The starting design is a 63-residue minibinder, two helices preceded by a loop, modelled against a pyridoxamine 5'-phosphate oxidase family protein from Desulfatitalea. All structures and outcomes here are computed rather than measured, and real binding may differ.

Target: MLAQIDTLIRENTLCVLATAGKEGPHTSLMAYVASSDGKQIFLVTPKDTLKYRNLCHQPKVSLMVDTRERAPRGQVQALTINGLAVEMTVPAELVSTRALFEEQHPHLRRLMQSEQLAFMRVAITSVQLLDGPQKAHFVQMPPQP

Starting design: SDLNGDLDSEEFFTRLIRLIREDIREARREYRRTGTEAARKELNALYRELEEAQRHLAAVRRF

Predicted complex (target, then binder):
């Protein structure tokens, strides 16, 4: 099951991000990358966005990833990924994360070089896998040190 | 509105597409000037990037 979850995360490129702030909940579609150990999700956003303001307000987020664009309708799988988001500020971590984004999303490279973007790190706390319409699995991630 | 439900993401991918198209125009000029395999590969890579960005924008608009 953890291998199946890891595969789904690594084979997809977009997630729905749910944030919450003073104006209530907000959802948006985001490009993402996963950390090599599969415990973190990285996101980028311009700072003049509602999602960024919400993330500055409180860190709890939910992400949804599914296979709707490549799986037959009765075989769509979906992940709900819950976590805590913080803005990345350590220069060495930013260099590494930017490189990971450029490797996995080469089409984003121009914006990442010419835009003022915030890089966000989501520490995954739990994952729910829906494997077709009748199968559900839940995984609680171990607390991170 | 229903037409622009995720405006921030739509603007992000719309701007990305504009930048990729600018790169394609320059890469086309370079390939026309040189005819090299490297220039052809760069142009082909940019078309693939455009396709991916267009899929993302379409997904955002359906969202």
């Amino acid at each position: 099951m953890l291998a199946q979850i890891d595969t789904l995360i690594r084979e997809n490129t977009l997630c729905v991000l749910a944030t919450a702030g003073k104006e209530g909940p907000h959802t948006s579609l985001m490009a993402y990358v996963a950390s090599s150990d599969g415990k973190q999700i990285f996101l980028v956003t311009p700072k003049d966005t509602l999602k960024y303001r919400n993330l500055c307000h409180q860190p709890k987020v939910s992400l949804m990833v599914d296979t709707r664009e490549r799986a037959p309708r009765g075989q769509v799988q979906a992940l709900t990924i819950n976590g805590l988001a913080v803005e990345m500020t350590v220069p060495a971590e930013l260099v590494s994360t930017r490189a990971l984004f450029e490797e996995q999303h080469p089409h984003l490279r121009r914006l990442m070089q010419s835009e003022q973007l915030a890089f966000m790190r989501v520490a995954i706390t739990s994952v729910q896998l829906l494997d077709g319409p009748q199968k559900a699995h839940f995984v609680q991630m171990p607390p991170q040190p | 509105s229903d037409l622009n439900g995720d405006l921030d993401s739509e603007e992000f991918f719309t701007r990305l597409i504009r930048l990729i198209r600018e790169d394609i125009r320059e890469a086309r000029r370079e390939y026309r000037r040189t005819g090299t395999e490297a220039a052809r590969k760069e142009l082909n890579a940019l078309y693939r990037e455009l396709e991916e960005a267009q899929r993302h924008l379409a997904a955002v608009r359906r969202f």

The binder's opening loop hydrogen-bonds to the backbone of target Leu29 and Leu50. Its first helix lies along target His107, Leu108, Arg110 and Leu111, while its second runs from target Pro106 toward Thr13, Leu14 and Leu29. Each variant is compared with the parent, the best design so far, and substitutions are always in the binder.

Glu22Asp/Val60Gly/Arg62Ile/Phe63Tyr ranks worse than the parent, with no reliable docking. In the parent, Val60 rests on target Leu29, Arg62 pairs with target Glu69, and Phe63 covers target Val16, Thr27, Ser28 and Leu29. Removing a side chain, removing a charge and adding a hydroxyl could each weaken this end of the interface. Glu22 only grazes the target.

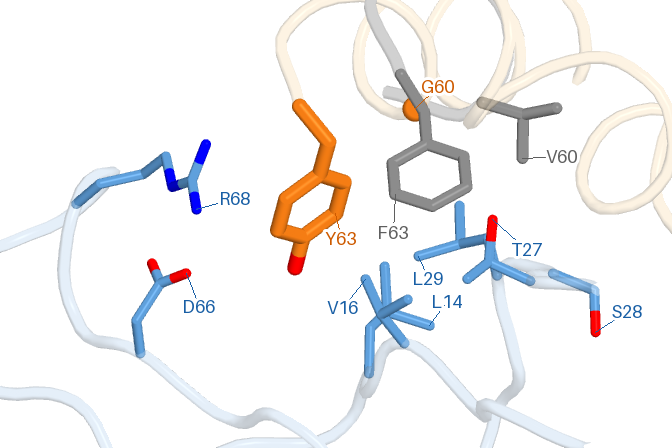
Phe63Tyr and Val60Gly near target Val16, Thr27, Ser28 and Leu29, with old side chains gray, new ones orange and target residues blue. Each close-up shows one of several predicted models, with close polar atoms joined by dashes; the text counts only contacts that most of the models share.

Ser9Lys/Phe12Leu/Phe13Tyr/Leu16Met gives a predicted loss and an uncertain placement. Ser9 hydrogen-bonds to target Lys51 and the Leu29 backbone, so a lysine here may meet a like charge. Phe12 and Leu16 share target Leu108 and Leu111, a nonpolar surface that their replacements may fit less closely.

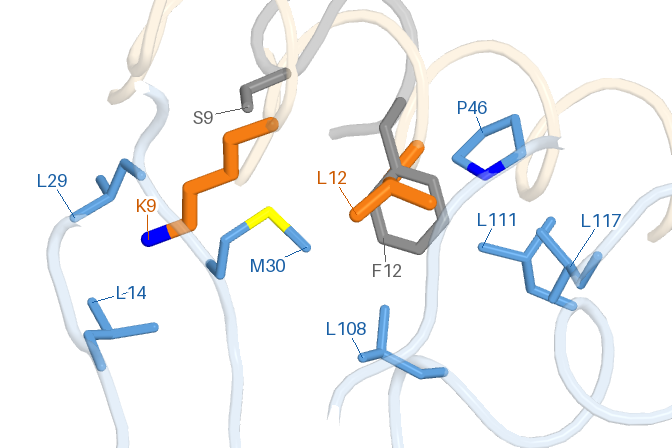
Ser9Lys and Phe12Leu near target Leu29, Pro46, Leu108 and Leu111.

Asp6Pro/Phe13His/Phe63Leu underperforms in silico and finds no clear binding mode. Proline would restrict the loop where Asp6 meets target Ser28 and the Leu29 backbone, and leucine offers less surface than the Phe63 ring. Phe13 has little target contact to lose.

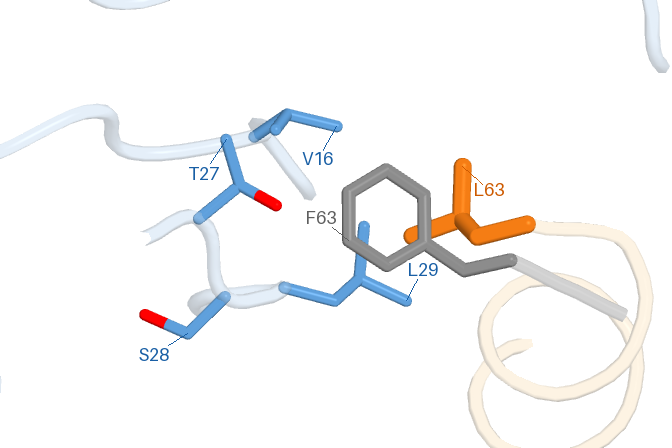
Phe63Leu beside target Val16, Thr27, Ser28 and Leu29.

Phe13Tyr/Ala53Ser also ranks worse, without a dependable pose. Each substitution adds a hydroxyl at the margin of the interface, where Phe13 brushes target Leu14 and Leu29 and Ala53 brushes target His107. Such faint contacts do not explain the result.

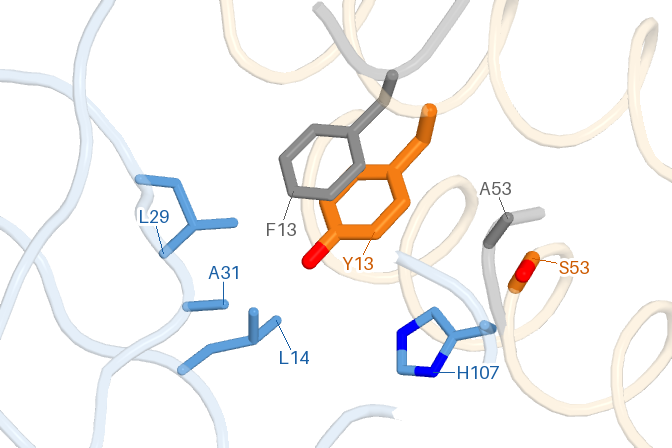
Phe13Tyr and Ala53Ser near target Leu14, Leu29, Ala31 and His107.

For Asp8Asn/Leu16Tyr/His56Leu, the prediction is a loss, with the docking unresolved. Asp8 hydrogen-bonds to the target Leu50 backbone, and a neutral amide may do so less well. Tyrosine could crowd the space Leu16 occupies beside target His107, while a leucine side chain cannot reproduce the hydrogen bond from His56 to target Thr13.

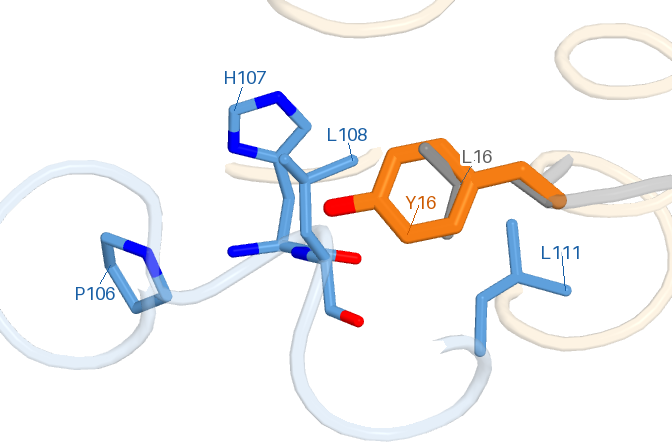
Leu16Tyr near target His107, Leu108 and Leu111, with the variant laid onto the parent's pose.

Arg15Glu/Phe63Arg ranks below the parent and has no convincing placement. It reverses the charge that pairs with target Glu115 and puts a charged group where Phe63 lies against target Val16 and Leu29. The two effects cannot be separated here.

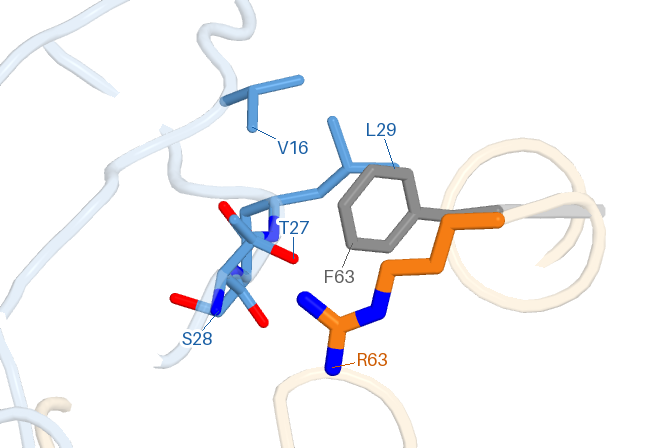
Phe63Arg near target Val16, Thr27, Ser28 and Leu29, with the variant laid onto the parent's pose.

Glu52Met/His56Trp outperforms the parent in silico. Met52 packs against target His107, as the glutamate did. Trp56 keeps histidine's hydrogen bond to target Thr13 and its contact with Leu14, and also reaches target Ala31, His105, His107 and Leu108, although binder Phe12 loses touch with Leu108. The larger ring plausibly fills the site while retaining a hydrogen-bonding nitrogen, but Met52 may also contribute. This variant becomes the parent.

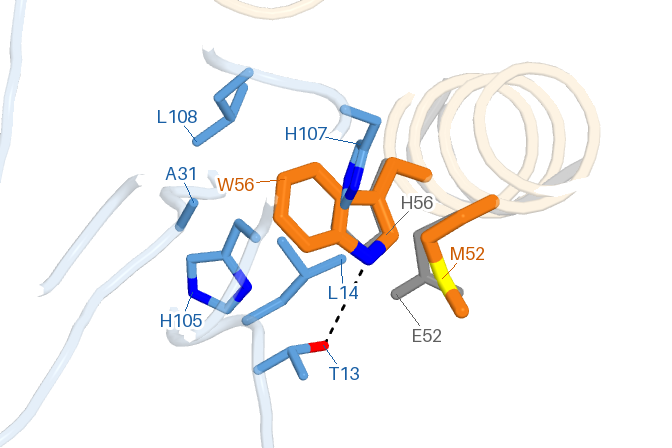
His56Trp and Glu52Met among target Thr13, Leu14, Ala31, His105, His107 and Leu108.

Asn4Tyr/Leu19Tyr/Phe63Gln brings a large predicted loss and no trustworthy pose. In the parent, Asn4 has no lasting target contact and Leu19 lies against target Arg110 and Leu111. Both become bulkier, while a polar amide replaces the ring covering target Val16 and Leu29.

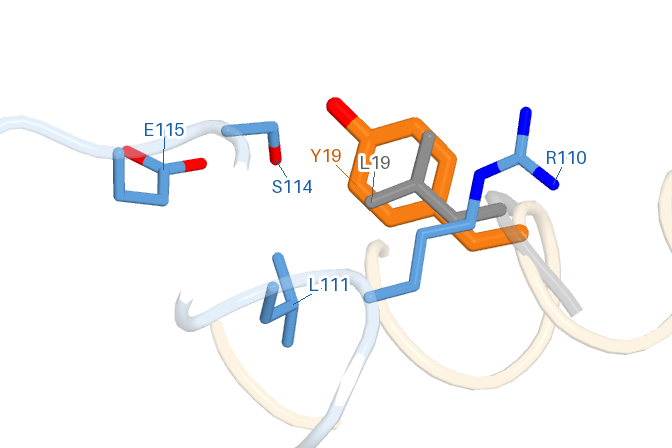
Leu19Tyr beside target Arg110, Leu111, Ser114 and Glu115.

Asn4Tyr/Leu19Tyr alone likewise ranks far worse, with its placement undetermined. Phe63 is intact, so the tyrosine pair is enough to cause a large predicted loss in this parent. The old contacts do not reveal which tyrosine is poorly accommodated, or why.

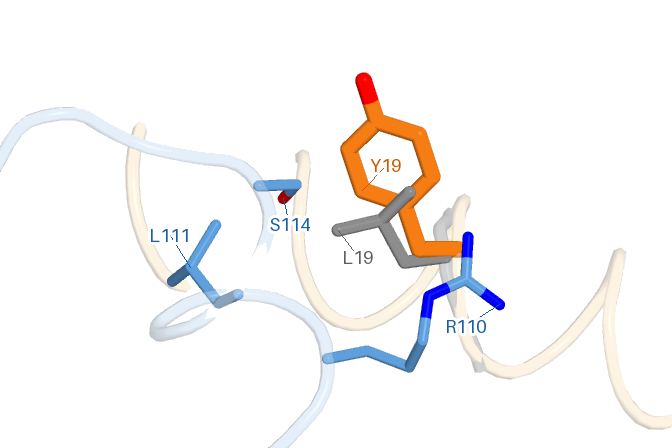
Leu19Tyr near target Arg110, Leu111 and Ser114, with the variant laid onto the parent's pose.

Asp6Lys/Phe12Ala/Ile20His/Glu49Leu underperforms by a wide margin in silico and lacks a settled orientation. Alanine removes the ring that meets target Pro46 and Leu111, and leucine cannot keep the salt bridge from Glu49 to target Arg109. Lys6 also reverses a charge beside the target Leu29 backbone, whereas Ile20 had only light contact with target His107.

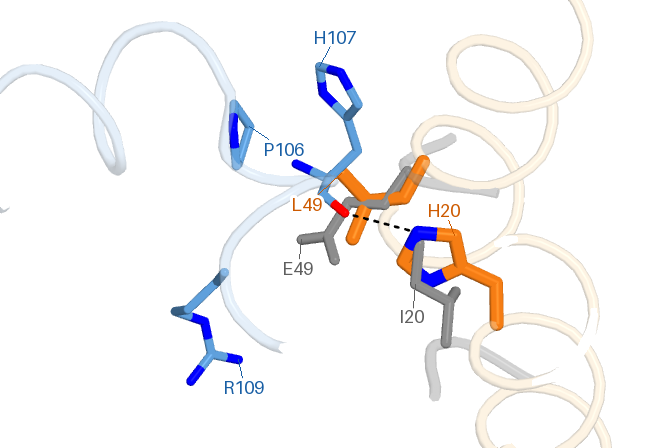
Glu49Leu and Ile20His near target Pro106, His107 and Arg109.

With Asn4Tyr/Arg15Glu/Phe63Gln, the design ranks far worse and the docking is again uncertain. It gives up both the Arg15 pairing with target Glu115 and the aromatic contact with target Val16 and Leu29. Every replacement of Phe63 so far accompanies a predicted loss, though always alongside other substitutions.

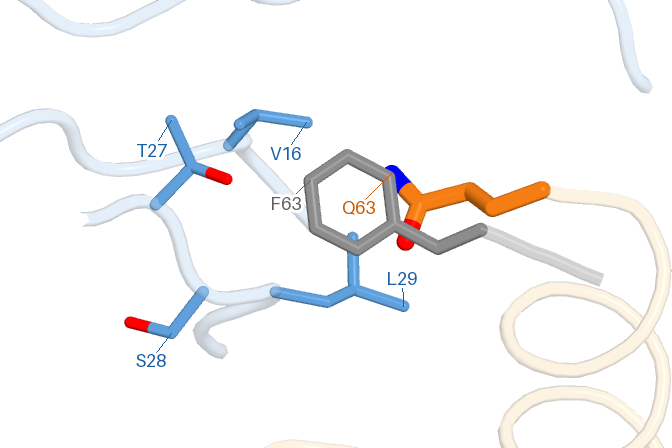
Phe63Gln beside target Val16, Thr27, Ser28 and Leu29.

A large predicted loss follows Ser9Asp/Glu49Gln, which cannot be placed reliably. Aspartate cannot donate a hydrogen bond as the serine hydroxyl does, which may matter beside the target Leu29 backbone. Glutamine keeps the shape of Glu49 but lacks the charge that pairs with target Arg109.

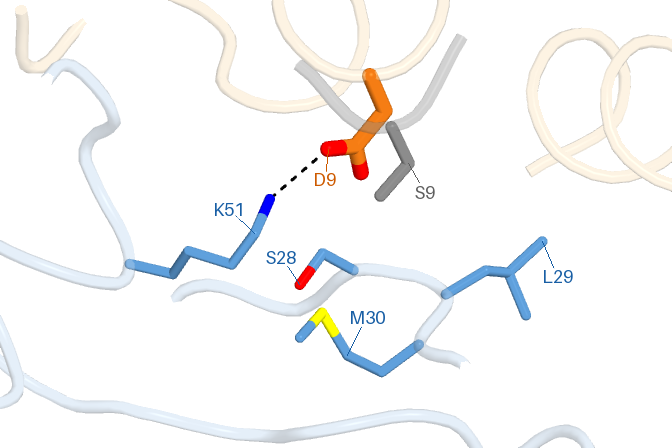
Ser9Asp near target Ser28, Leu29, Met30 and Lys51.

Glu26Arg/Trp56Met ranks worse than the parent. Met56 still touches target Leu14 and His107, but loses the hydrogen bond to Thr13 and the packing against Ala31, His105 and Leu108. Position 26 makes no steady target contact with either side chain, so removal of the tryptophan is the likelier cause.

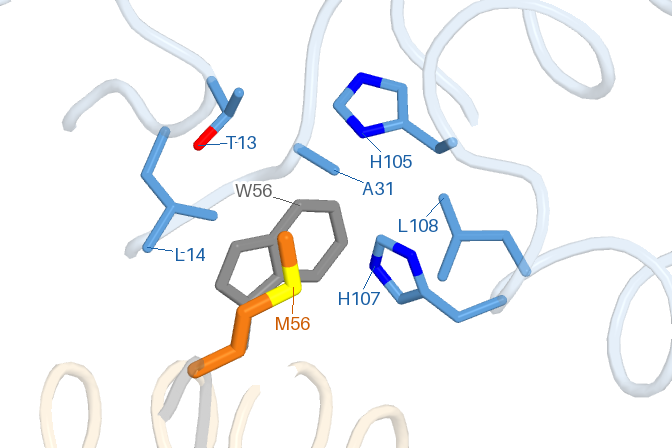
Trp56Met among target Thr13, Leu14, Ala31, His105, His107 and Leu108.

Asn4Tyr/Leu7Ile/Leu19Tyr/Glu42Lys yields a predicted gain and becomes the parent. Tyr19 keeps leucine's contacts with target Arg110 and Leu111, reaches Ser114 and hydrogen-bonds to Glu115. Binder Phe12 picks up target Leu117, while binder Arg15 leaves target Leu111. The same tyrosine pair ranked far worse alone, so Leu7Ile, Glu42Lys or both change its effect. The contacts do not show how, since Tyr4, Ile7 and Lys42 have no stable target partners.

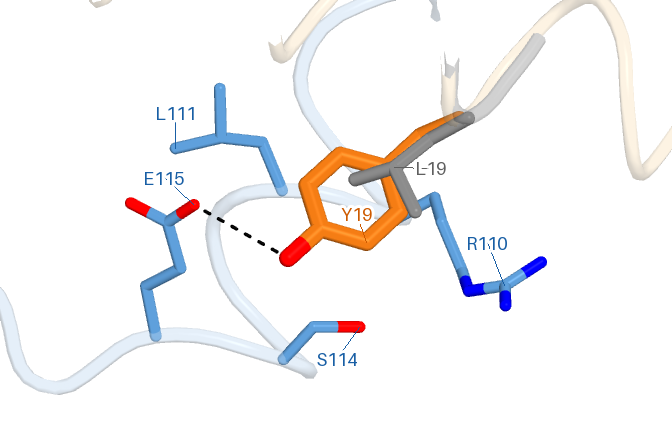
Leu19Tyr beside target Arg110, Leu111, Ser114 and Glu115.

Phe12Ile/Tyr19Phe/Glu49Arg ranks far worse, leaving no credible pose. Isoleucine may not span target Pro46, Leu111 and Leu117 as Phe12 does, and Phe19 lacks the hydroxyl available to bond with target Glu115. Arg49 introduces a positive charge by target Pro106 and His107, where nearby Arg109 could repel it.

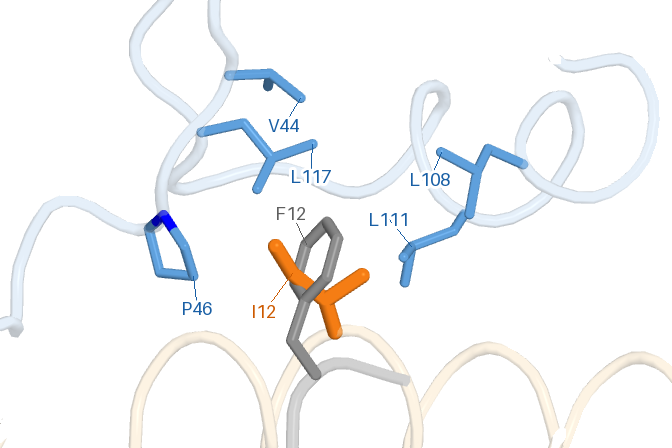
Phe12Ile among target Val44, Pro46, Leu108, Leu111 and Leu117.

Phe13His/Arg15Glu/Arg25Ala produces a large predicted gain and is carried forward. None of the new side chains contacts the target steadily, and the Arg15 salt bridge to target Glu115 disappears. Instead the binder shifts, bringing its Leu3 onto target Arg110 and its Tyr4 onto target Pro46 and Ser114. Binder Asp6 and Asp8 release their earlier hydrogen bonds to the target backbone. The benefit may come from this rearrangement, but no single substitution can be credited, and both Phe13His and Arg15Glu appeared earlier in variants that ranked worse.

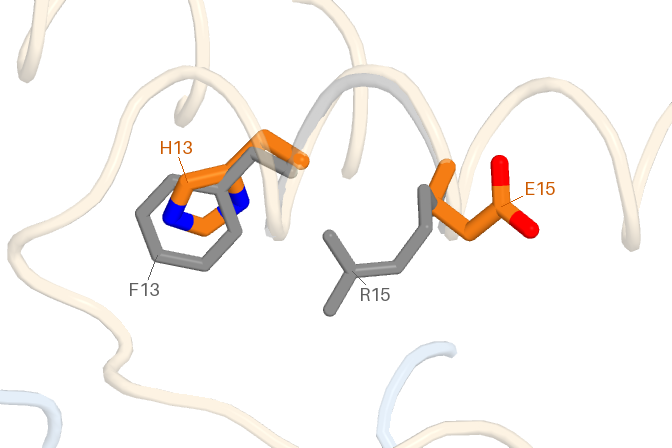
Arg15Glu and Phe13His, with the old binder laid onto the new pose and no target residue close enough to be drawn.

This variant is the best overall, ranking far above the starting design with a confidently predicted interface. It carries Asn4Tyr/Leu7Ile/Phe13His/Arg15Glu/Leu19Tyr/Arg25Ala/Glu42Lys/Glu52Met/His56Trp.

Final design: SDLYGDIDSEEFHTELIRYIREDIAEARREYRRTGTEAARKKLNALYRELEMAQRWLAAVRRF

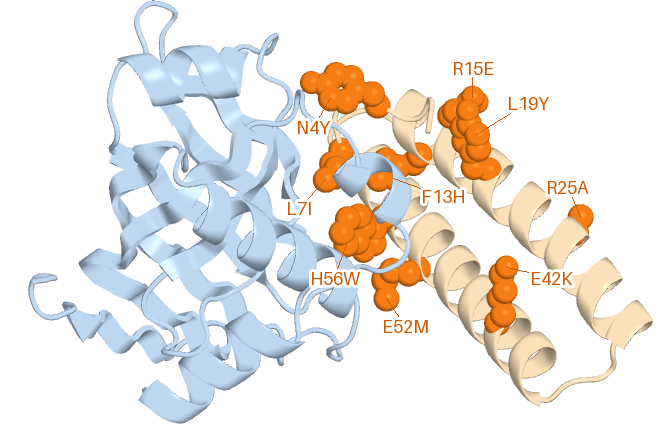
The whole final complex, with the target pale blue, the binder pale orange and side chains that differ from the start as orange spheres.

For this target, the predictions favor aromatic and nonpolar side chains at the center of the interface. Binder Trp56 has the clearest support, combining broad packing from target Leu14 to Leu108 with a hydrogen bond to Thr13. Binder Phe63 covers target Val16 and Leu29, helped at Leu29 by binder Val60, while binder Phe12, Leu16 and Met52 pack against the surface formed by target His107, Leu108 and Leu111. Given suitable accompanying substitutions, binder Tyr4 fits against target Pro46 and Leu117, Ile7 against target Ala31 and Leu111, and Tyr19 against target Arg110.

Around this center, the predictions favor complementary charges and polar contacts. Binder Asp23 pairs with target Arg109 and Arg110, Glu49 with target Arg109, Asp6 with target Lys51, and Arg62 with target Glu69. Binder Asp8 now hydrogen-bonds to the target Leu29 backbone. The changes to avoid are shrinking the rings at binder positions 12, 56 and 63, making position 63 polar, charging position 9, and removing the acid at position 6 or 49. Each was tested only alongside other substitutions, and its predicted effect may depend on the rest of the binder.